The surface that the binder covers on the RNA 2',3'-cyclic phosphodiesterase of a Marinimicrobia bacterium consists mostly of loops, bordered by strands and a short stretch of helix. It combines nonpolar patches and exposed backbone with several arginines.

Target sequence: MAESLLRTFISVSLPKEIVNIKKMLQSTIDSKGAEIKWVRDGNMHLSLKFIGHTPEASVDDLNTTLKSITEEFSTISLSLVGSGCFPRPERARTLWVGIAGELDKLDDFVVAINAHLDPLGFPIQERKFIPHVTLARIKYPQKHTPDVTQFLNTTFAELPMKISRINLMSSQLFSKGAVYTILGTHFLVSKA

Starting sequence of the 94-residue minibinder: GEEERERFRAFMEKFRELAGEFLRLRDRIRRNRDFSPESMFKVFYAFRKLMQFLNDSLEDIYEEYDEDGRDVEKLIHRLKREQEKELYDFLRNN

Predicted structure:
């Protein structure tokens, strides 16, 4: 068995109100003849780093290191704003909600996470960090390509969110979808 | 087109480099029976760099290609499974 080798990532929980935004955006897409895989309400999150294959013995070191990083950063103020897709509206594969706010501070925080985890054997992510919240995935081929025009053109009131803590998560894939387990939680420093 | 063929050649070159490093380190550990923490750190690090590269390549396909890049996407998924199998076989046998 490979029980000693977890699959891990670092995430930030979202405000509960994201579910209302998802439902509103979901209603903009006519699903006739299309299969769209919407992320379960409880599985939506902002991912900061995908770590990947992780020995169980490394979890304590990961948590200790993450704690030391969060003690150096004050809370990060963001907002959930706007909708988007990858790669293109004509054949979208991913539907998402964007993030605005203290993006330079968020980048600095992600850089710090990468730099401190690298000596533990978890390489720095060289691909640029683009914060977003995935709402749905579309697998091809489809008989009819979903029309996402209204999804992309629909506006909603910006939803404030604050990074006050991060989670080290493990994921396990089942036939019904992913199940996440919290392996540790680490708090950023309060501004006031 | 020719631009896609150049990108594919670059992908295969980098894949061979990263996969070669992972497998070379694994084979050295087996040959020398050197399962020290330092040696295991190196092989895991090389494996994670390889997997990171393969995941990044998938994201590039999802963000850049006008067509779905289906043949390259399928190849990347197959390579990921093959390299994961190499790691799990190595761990199971040691």
């Amino acid at each position: 068995m490979a029980e000693s080798l977890l699959r891990t990532f670092i995430s930030v929980s979202l405000p509960k109100e994201i579910v209302n935004i998802k439902k509103m955006l979901q209603s903009t897409i006519d699903s006739k003849g299309a299969e769209i895989k919407w992320v379960r309400d409880g599985n939506m999150h902002l991912s900061l780093k995908f770590i990947g294959h992780t020995p169980e013995a490394s979890v304590d070191d990961l948590n200790t290191t993450l704690k030391s990083i969060t003690e150096e950063f004050s809370t990060i103020s963001l907002s959930l704003v706007g909708s988007g897709c990858f790669p293109r509206p004509e054949r979208a594969r991913t539907l998402w909600v964007g993030i605005a706010g203290e993006l330079d501070k968020l980048d600095d925080f992600v850089v710090a996470i990468n730099a401190h985890l690298d000596p533990l054997g978890f390489p720095i992510q060289e691909r640029k960090f683009i914060p977003h919240v995935t709402l749905a995935r579309i697998k091809y081929p489809q008989k009819h390509t979903p029309d996402v025009t209204q999804f992309l053109n629909t506006t909603f009131a910006e939803l404030p969110m604050k990074i006050s803590r991060i989670n080290l998560m493990s994921s396990q894939l089942f036939s019904k979808g992913a199940v996440y387990t919290i392996l540790g939680t680490h708090f950023l420093v309060s501004k006031a | 087109g020719e631009e896609e063929r150049e990108r594919f050649r670059a992908f295969m070159e980098k894949f061979r480099e990263l996969a070669g490093e992972f497998l070379r380190l694994r084979d050295r550990i087996r040959r020398n029976r050197d399962f020290s923490p330092e040696s295991m750190f190196k092989v895991f690090y090389a494996f994670r760099k390889l997997m990171q590269f393969l995941n990044d390549s998938l994201e590039d396909i999802y963000e850049e290609y006008d067509e779905d890049g289906r043949d390259v996407e399928k190849l990347i998924h197959r390579l990921k499974r093959e390299q994961e199998k190499e790691l799990y076989d190595f761990l199971r046998n040691n």

The binder meets this surface with its second and third helices and the loop between them. All structures and effects described here are computed, not measured. Each variant derives from, and is compared with, the best design so far, called the incumbent.

The first change, R48Y, replaces a second-helix arginine that hydrogen-bonds to the backbone of target His53 and Gly121 and rests against Phe122 and Pro123. In prediction, it seems highly unfavorable to binding. No reliable pose emerges, possibly because a rigid ring cannot reproduce those backbone bonds.

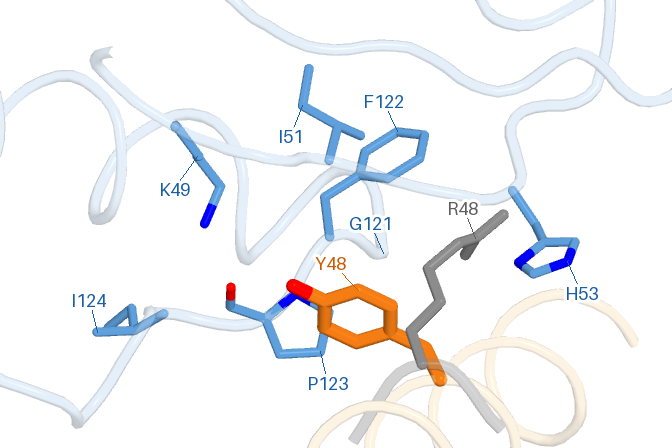
R48Y overlaid on the incumbent's pose near target His53, Gly121 and Pro123, with the old side chain gray, the new one orange and target residues blue. Only one of the repeated predictions is pictured each time, with dashes for its possible hydrogen bonds; only those that persist from model to model count as bonds in the text.

Binder Tyr88, in the third helix, lies against target Ala2 and Leu5. When it comes to Y88D, predicted binding gets much worse. The binder cannot be placed with confidence, and a short, charged side chain probably suits this nonpolar patch poorly.

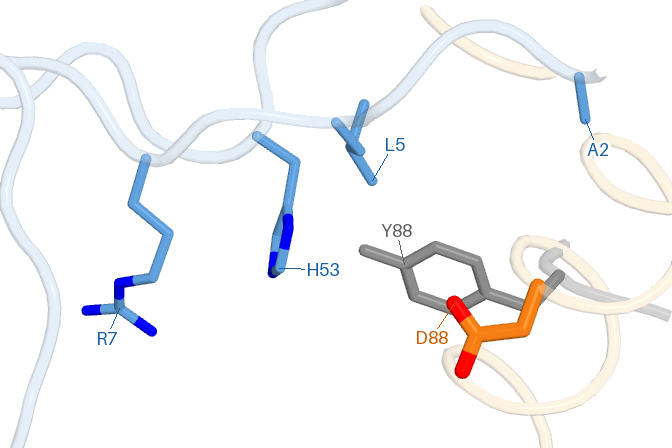
Y88D beside target Ala2 and Leu5.

Q52N/D56N/E63Y/G69Y alters binder Gln52 and Asp56, both hydrogen-bonded to target Gln125, along with Glu63, paired with target Arg127, and Gly69, which has no steady partner. The combination is predicted to be unfavorable for binding. The pose shifts, Tyr63 forfeits the salt bridge, and Asn52, perhaps too short, loses glutamine's bonds, including those to the backbone of target Pro123 and Ile124. No single change can be blamed.

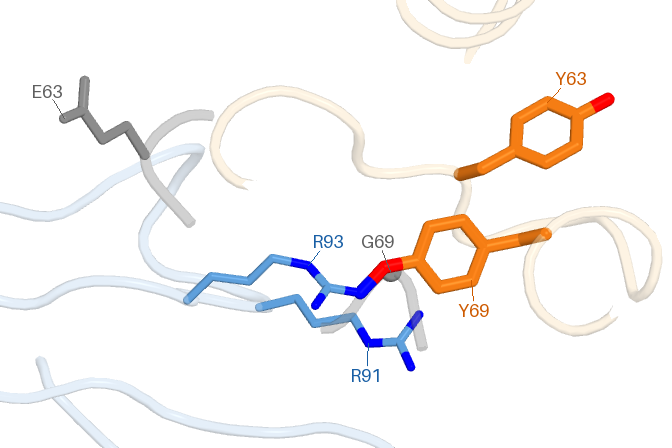
E63Y/G69Y near target Arg91 and Arg93, with the incumbent overlaid on the new pose.

Binder Tyr45, in the second helix, hydrogen-bonds to target Asp118 and covers Gly121 and Pro123. Were the binder to take on Y45A, the expected result would be a large loss of binding. No dependable pose remains, plausibly because alanine supplies neither ring nor hydroxyl.

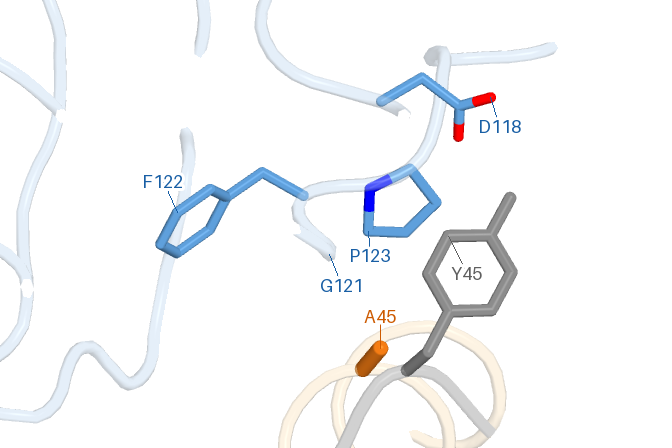
Y45A beside target Asp118, Gly121 and Pro123.

Y88K returns to the tyrosine over target Ala2 and Leu5. Placed in the incumbent, it appears strongly unfavorable to modelled binding. Lysine finds no lasting contact. Since both charges fare badly, the likely problem is loss of the ring's packing.

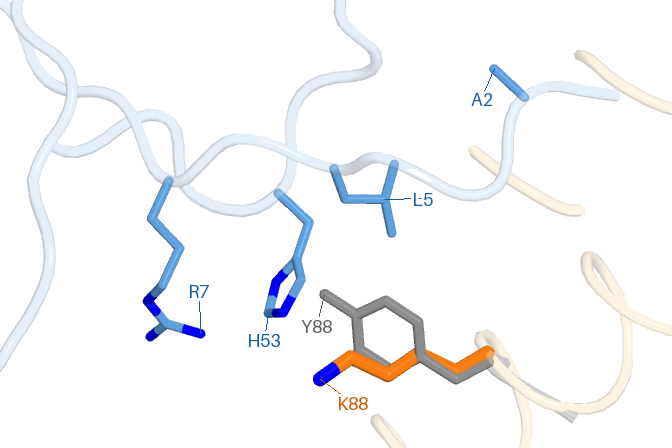
Y88K near target Ala2, Leu5 and Arg7.

As for Y45Q, which removes the ring bonded to target Asp118, computed binding gets far worse. The binder's placement becomes uncertain. Glutamine can form hydrogen bonds, but presumably lacks the reach and flat face of tyrosine.

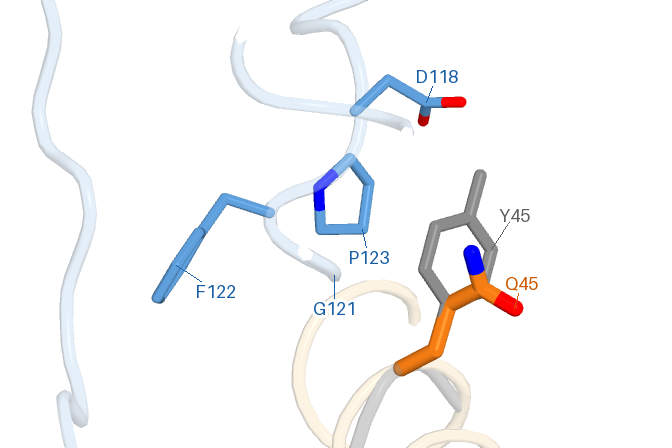
Y45Q overlaid on the incumbent's pose near target Asp118 and Pro123.

F47N/Y62K/E63F/Y88L replaces residues touching target His53, Arg93, Arg127 and Leu5, respectively. The set is predicted to be very unfavorable for binding. It yields no trustworthy pose. Losing the original aromatic contacts and a salt bridge may be responsible, though the effects cannot be separated.

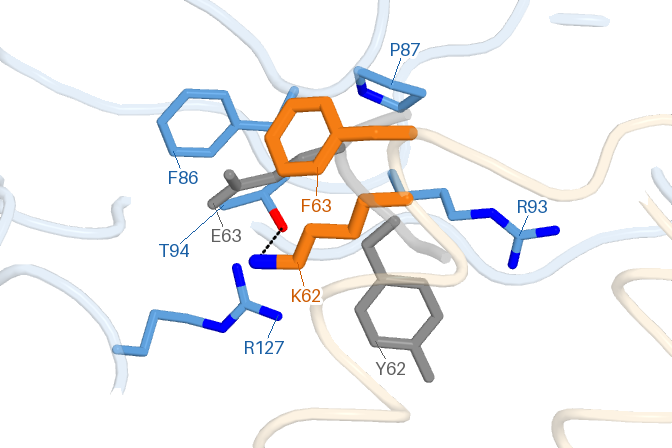
Y62K/E63F near target Phe86, Arg93 and Arg127.

Binder Phe41, in the second helix, nestles against target Pro119, Leu120 and Gly121. Were it changed by F41Y, predicted binding would fall sharply. The complex has no well-defined arrangement, which suggests that this nonpolar site cannot accommodate an added hydroxyl.

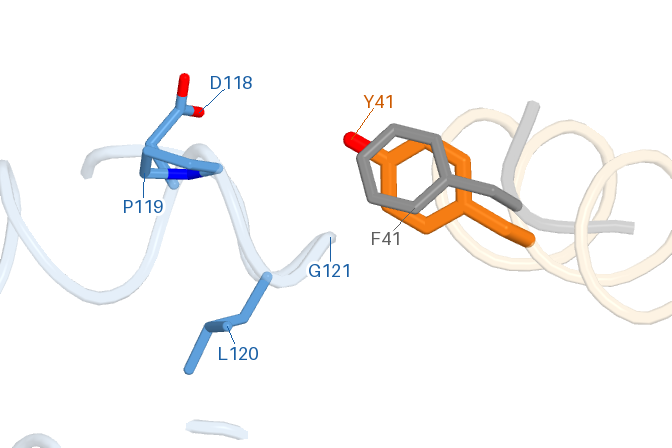
F41Y beside target Pro119, Leu120 and Gly121.

Y62R/E63R/D66P/Y88E changes the tyrosines on target Arg93 and Leu5 and the acids paired with target Arg127 and Arg88. It seems markedly unfavorable to computed binding. No credible pose is found. New positive charges facing arginines, a proline in the binder's loop and the loss of its Tyr88 could each contribute.

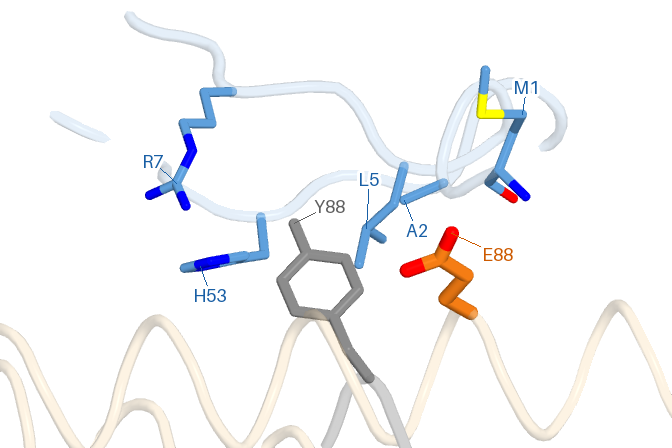
Y88E overlaid on the incumbent's pose near target Ala2 and Leu5.

With R48Q, which replaces the arginine bonded to the backbone of target His53 and Gly121, predicted binding gets much better. Gln48 keeps the His53 bond, and binder Phe44 gains contact with target Pro55, Gly121 and Phe122, although binder Gln52 loses its bond to target Gln125. A smaller, flexible donor may let the helix settle more snugly than arginine or tyrosine allows. This variant becomes the incumbent.

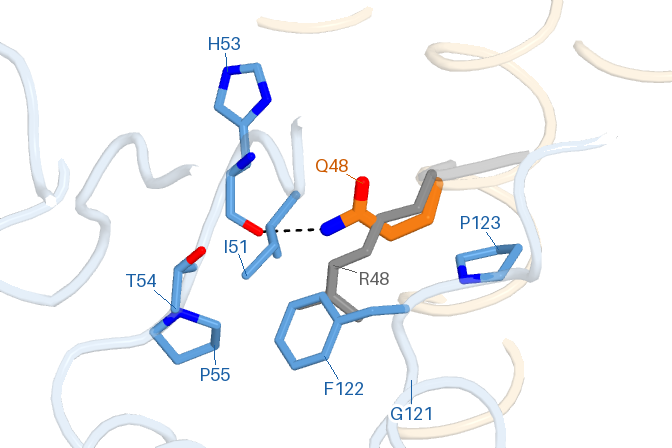
R48Q among target His53, Pro55, Gly121 and Pro123.

K14R affects a first-helix lysine with no steady target contact. It is essentially neutral for predicted binding and is not kept. The arginine also finds no partner, which probably explains the result.

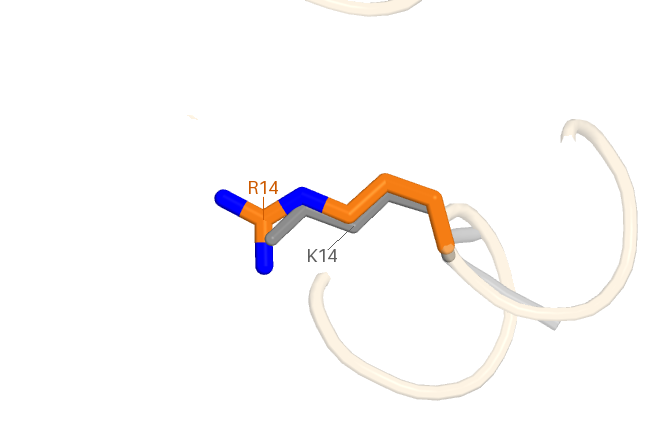
K14R, with no target residue near enough to draw.

In N55Q/D56N/E64V/L87Y, the original Asn55 and Leu87 only graze target Phe50 and Leu5, binder Asp56 bonds to target Gln125 and Arg127, and binder Glu64 has no stable contact. Were the binder to adopt the set, the result would be an improvement in modelled binding. Gln55 now rests on Phe50 and Tyr87 on Leu5, Asn56 retains the Gln125 bond, and binder Glu59 gains a salt bridge to Arg127. Longer side chains may fill gaps, though no change is isolated. All four pass into the new incumbent.

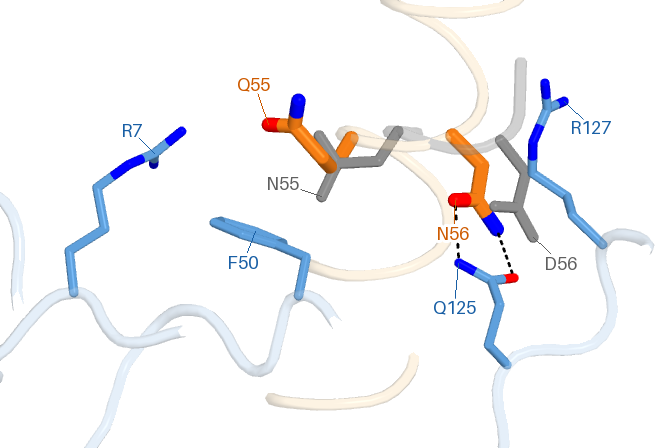
N55Q/D56N near target Phe50, Gln125 and Arg127.

N56Y/I61V/E63I/Y88G replaces the asparagine bonded to target Gln125, a noncontacting isoleucine, the glutamate paired with target Arg127 and a tyrosine on target Leu5. It appears unfavorable to predicted binding. Tyr56 still touches Gln125 without bonding to it, Ile63 cannot form the salt bridge, and Gly88 loses Leu5. Any of these losses could matter.

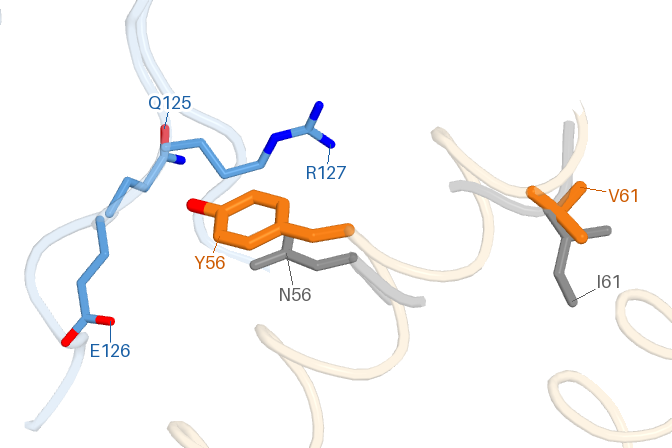
N56Y/I61V with target Gln125, Glu126 and Arg127.

F44W/K49M/R70L/Y88S involves residues that contact target Phe122, Glu126, Pro141 and Leu5, respectively. Here computed binding gets far worse. Trp44 adds a bond to the backbone of target Gly121, but the pose shifts, Met49 lacks the salt bridge to Glu126, and Leu70 and Ser88 disengage. The new bond apparently cannot offset the losses.

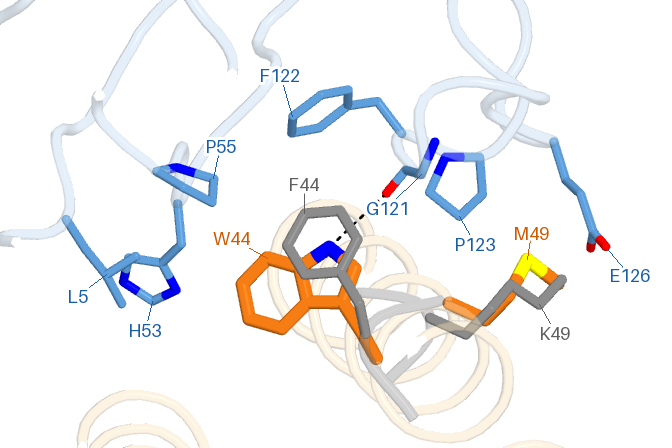
F44W/K49M near target Pro55, Gly121 and Glu126.

Y45I/Q55E/D66Y/E84T changes the binder's partners for target Asp118, Phe50, Arg88 and His53, in that order. It is predicted to be highly unfavorable for binding. With the pose unresolved, contacts offer no explanation, although the result agrees with the earlier replacements of binder Tyr45.

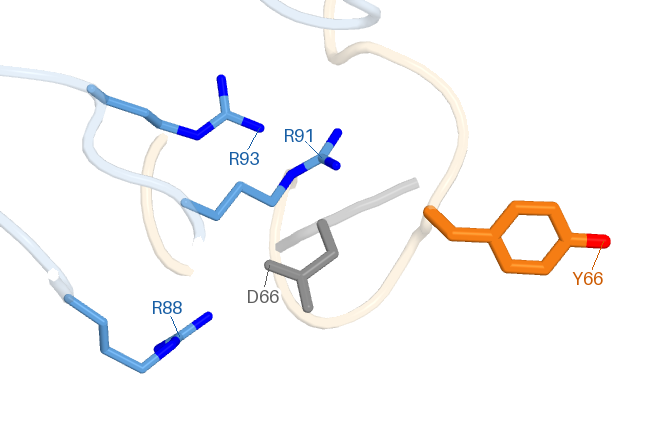
D66Y overlaid on the incumbent's pose near target Arg88, Arg91 and Arg93.

F44W/Y45F/Y88V/L91R alters two rings over target Gly121, a tyrosine on target Leu5 and a leucine now without steady contact. Were the incumbent to take it on, a large loss of binding would be expected. Trp44 again bonds to Gly121, and Phe45 keeps its packing but loses the bond to target Asp118. Val88 and Arg91 merely brush target Glu3, while binder Glu84 leaves target His53. The Tyr45 hydroxyl may matter, but losing Tyr88 could also account for the decline.

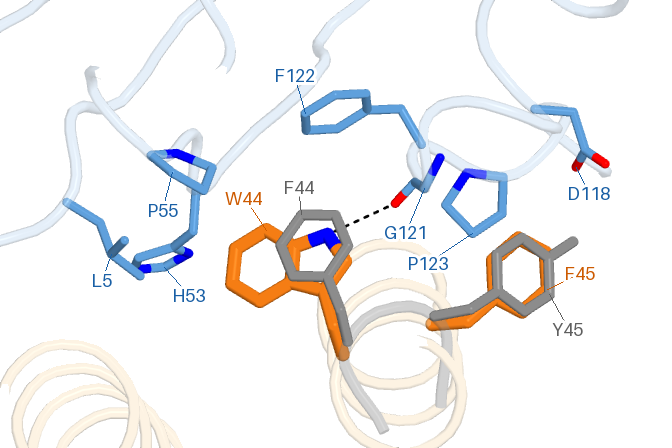
F44W/Y45F near target His53, Asp118 and Gly121.

Y62Q replaces the second-helix tyrosine lying against target Arg93. It seems inconsequential for predicted binding, and the incumbent stands. Glutamine makes the same contact, suggesting that a ring is dispensable here.

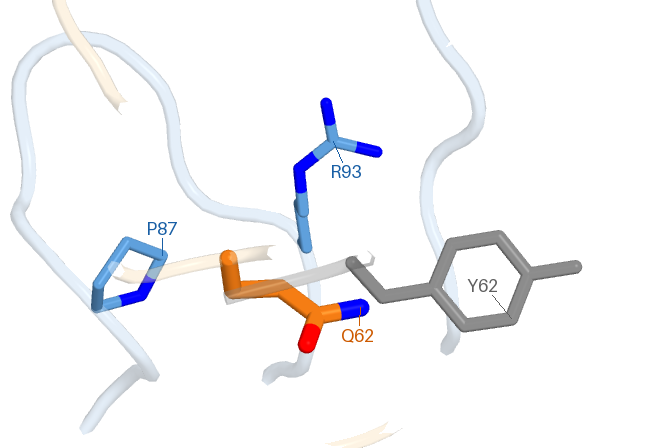
Y62Q beside target Pro87 and Arg93.

The best design overall carries R48Q/N55Q/D56N/E64V/L87Y and is predicted to bind far better than the starting design, with a confidently modelled interface.

Final sequence: GEEERERFRAFMEKFRELAGEFLRLRDRIRRNRDFSPESMFKVFYAFQKLMQFLQNSLEDIYEVYDEDGRDVEKLIHRLKREQEKEYYDFLRNN

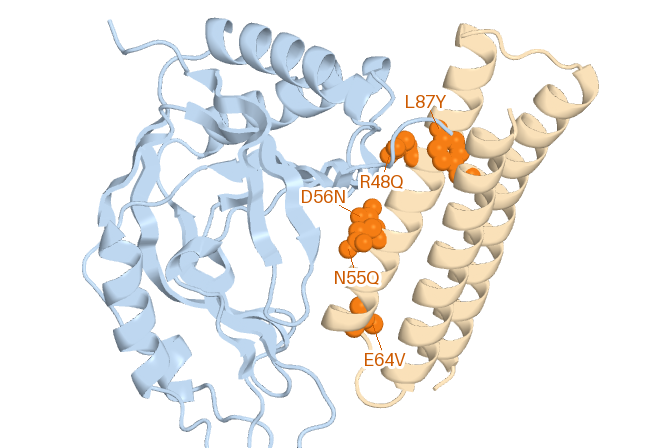
The final complex, with the target pale blue, the binder pale orange and side chains that differ from the start as orange spheres.

The predictions favor a binder that lays Phe41, Phe44 and Tyr45 over the target segment from Asp118 to Pro123, with the tyrosine bonded to Asp118. At binder position 48 they prefer glutamine, a modestly sized donor to the backbone of target His53 and the only change that helps on its own. They also favor Tyr88 against target Leu5. With support only from combined changes, they favor Gln52 reaching the target backbone, Gln55 on target Phe50, Tyr87 on target Leu5, and acids at binder positions 63 and 66 facing target Arg127 and Arg88. Binder positions 14 and 62 tolerate the single changes tried. The changes to avoid, by these predictions, are tyrosine at 41 or 48, replacement of Tyr45 or Tyr88, and combinations that strip away salt bridges to the target's arginines.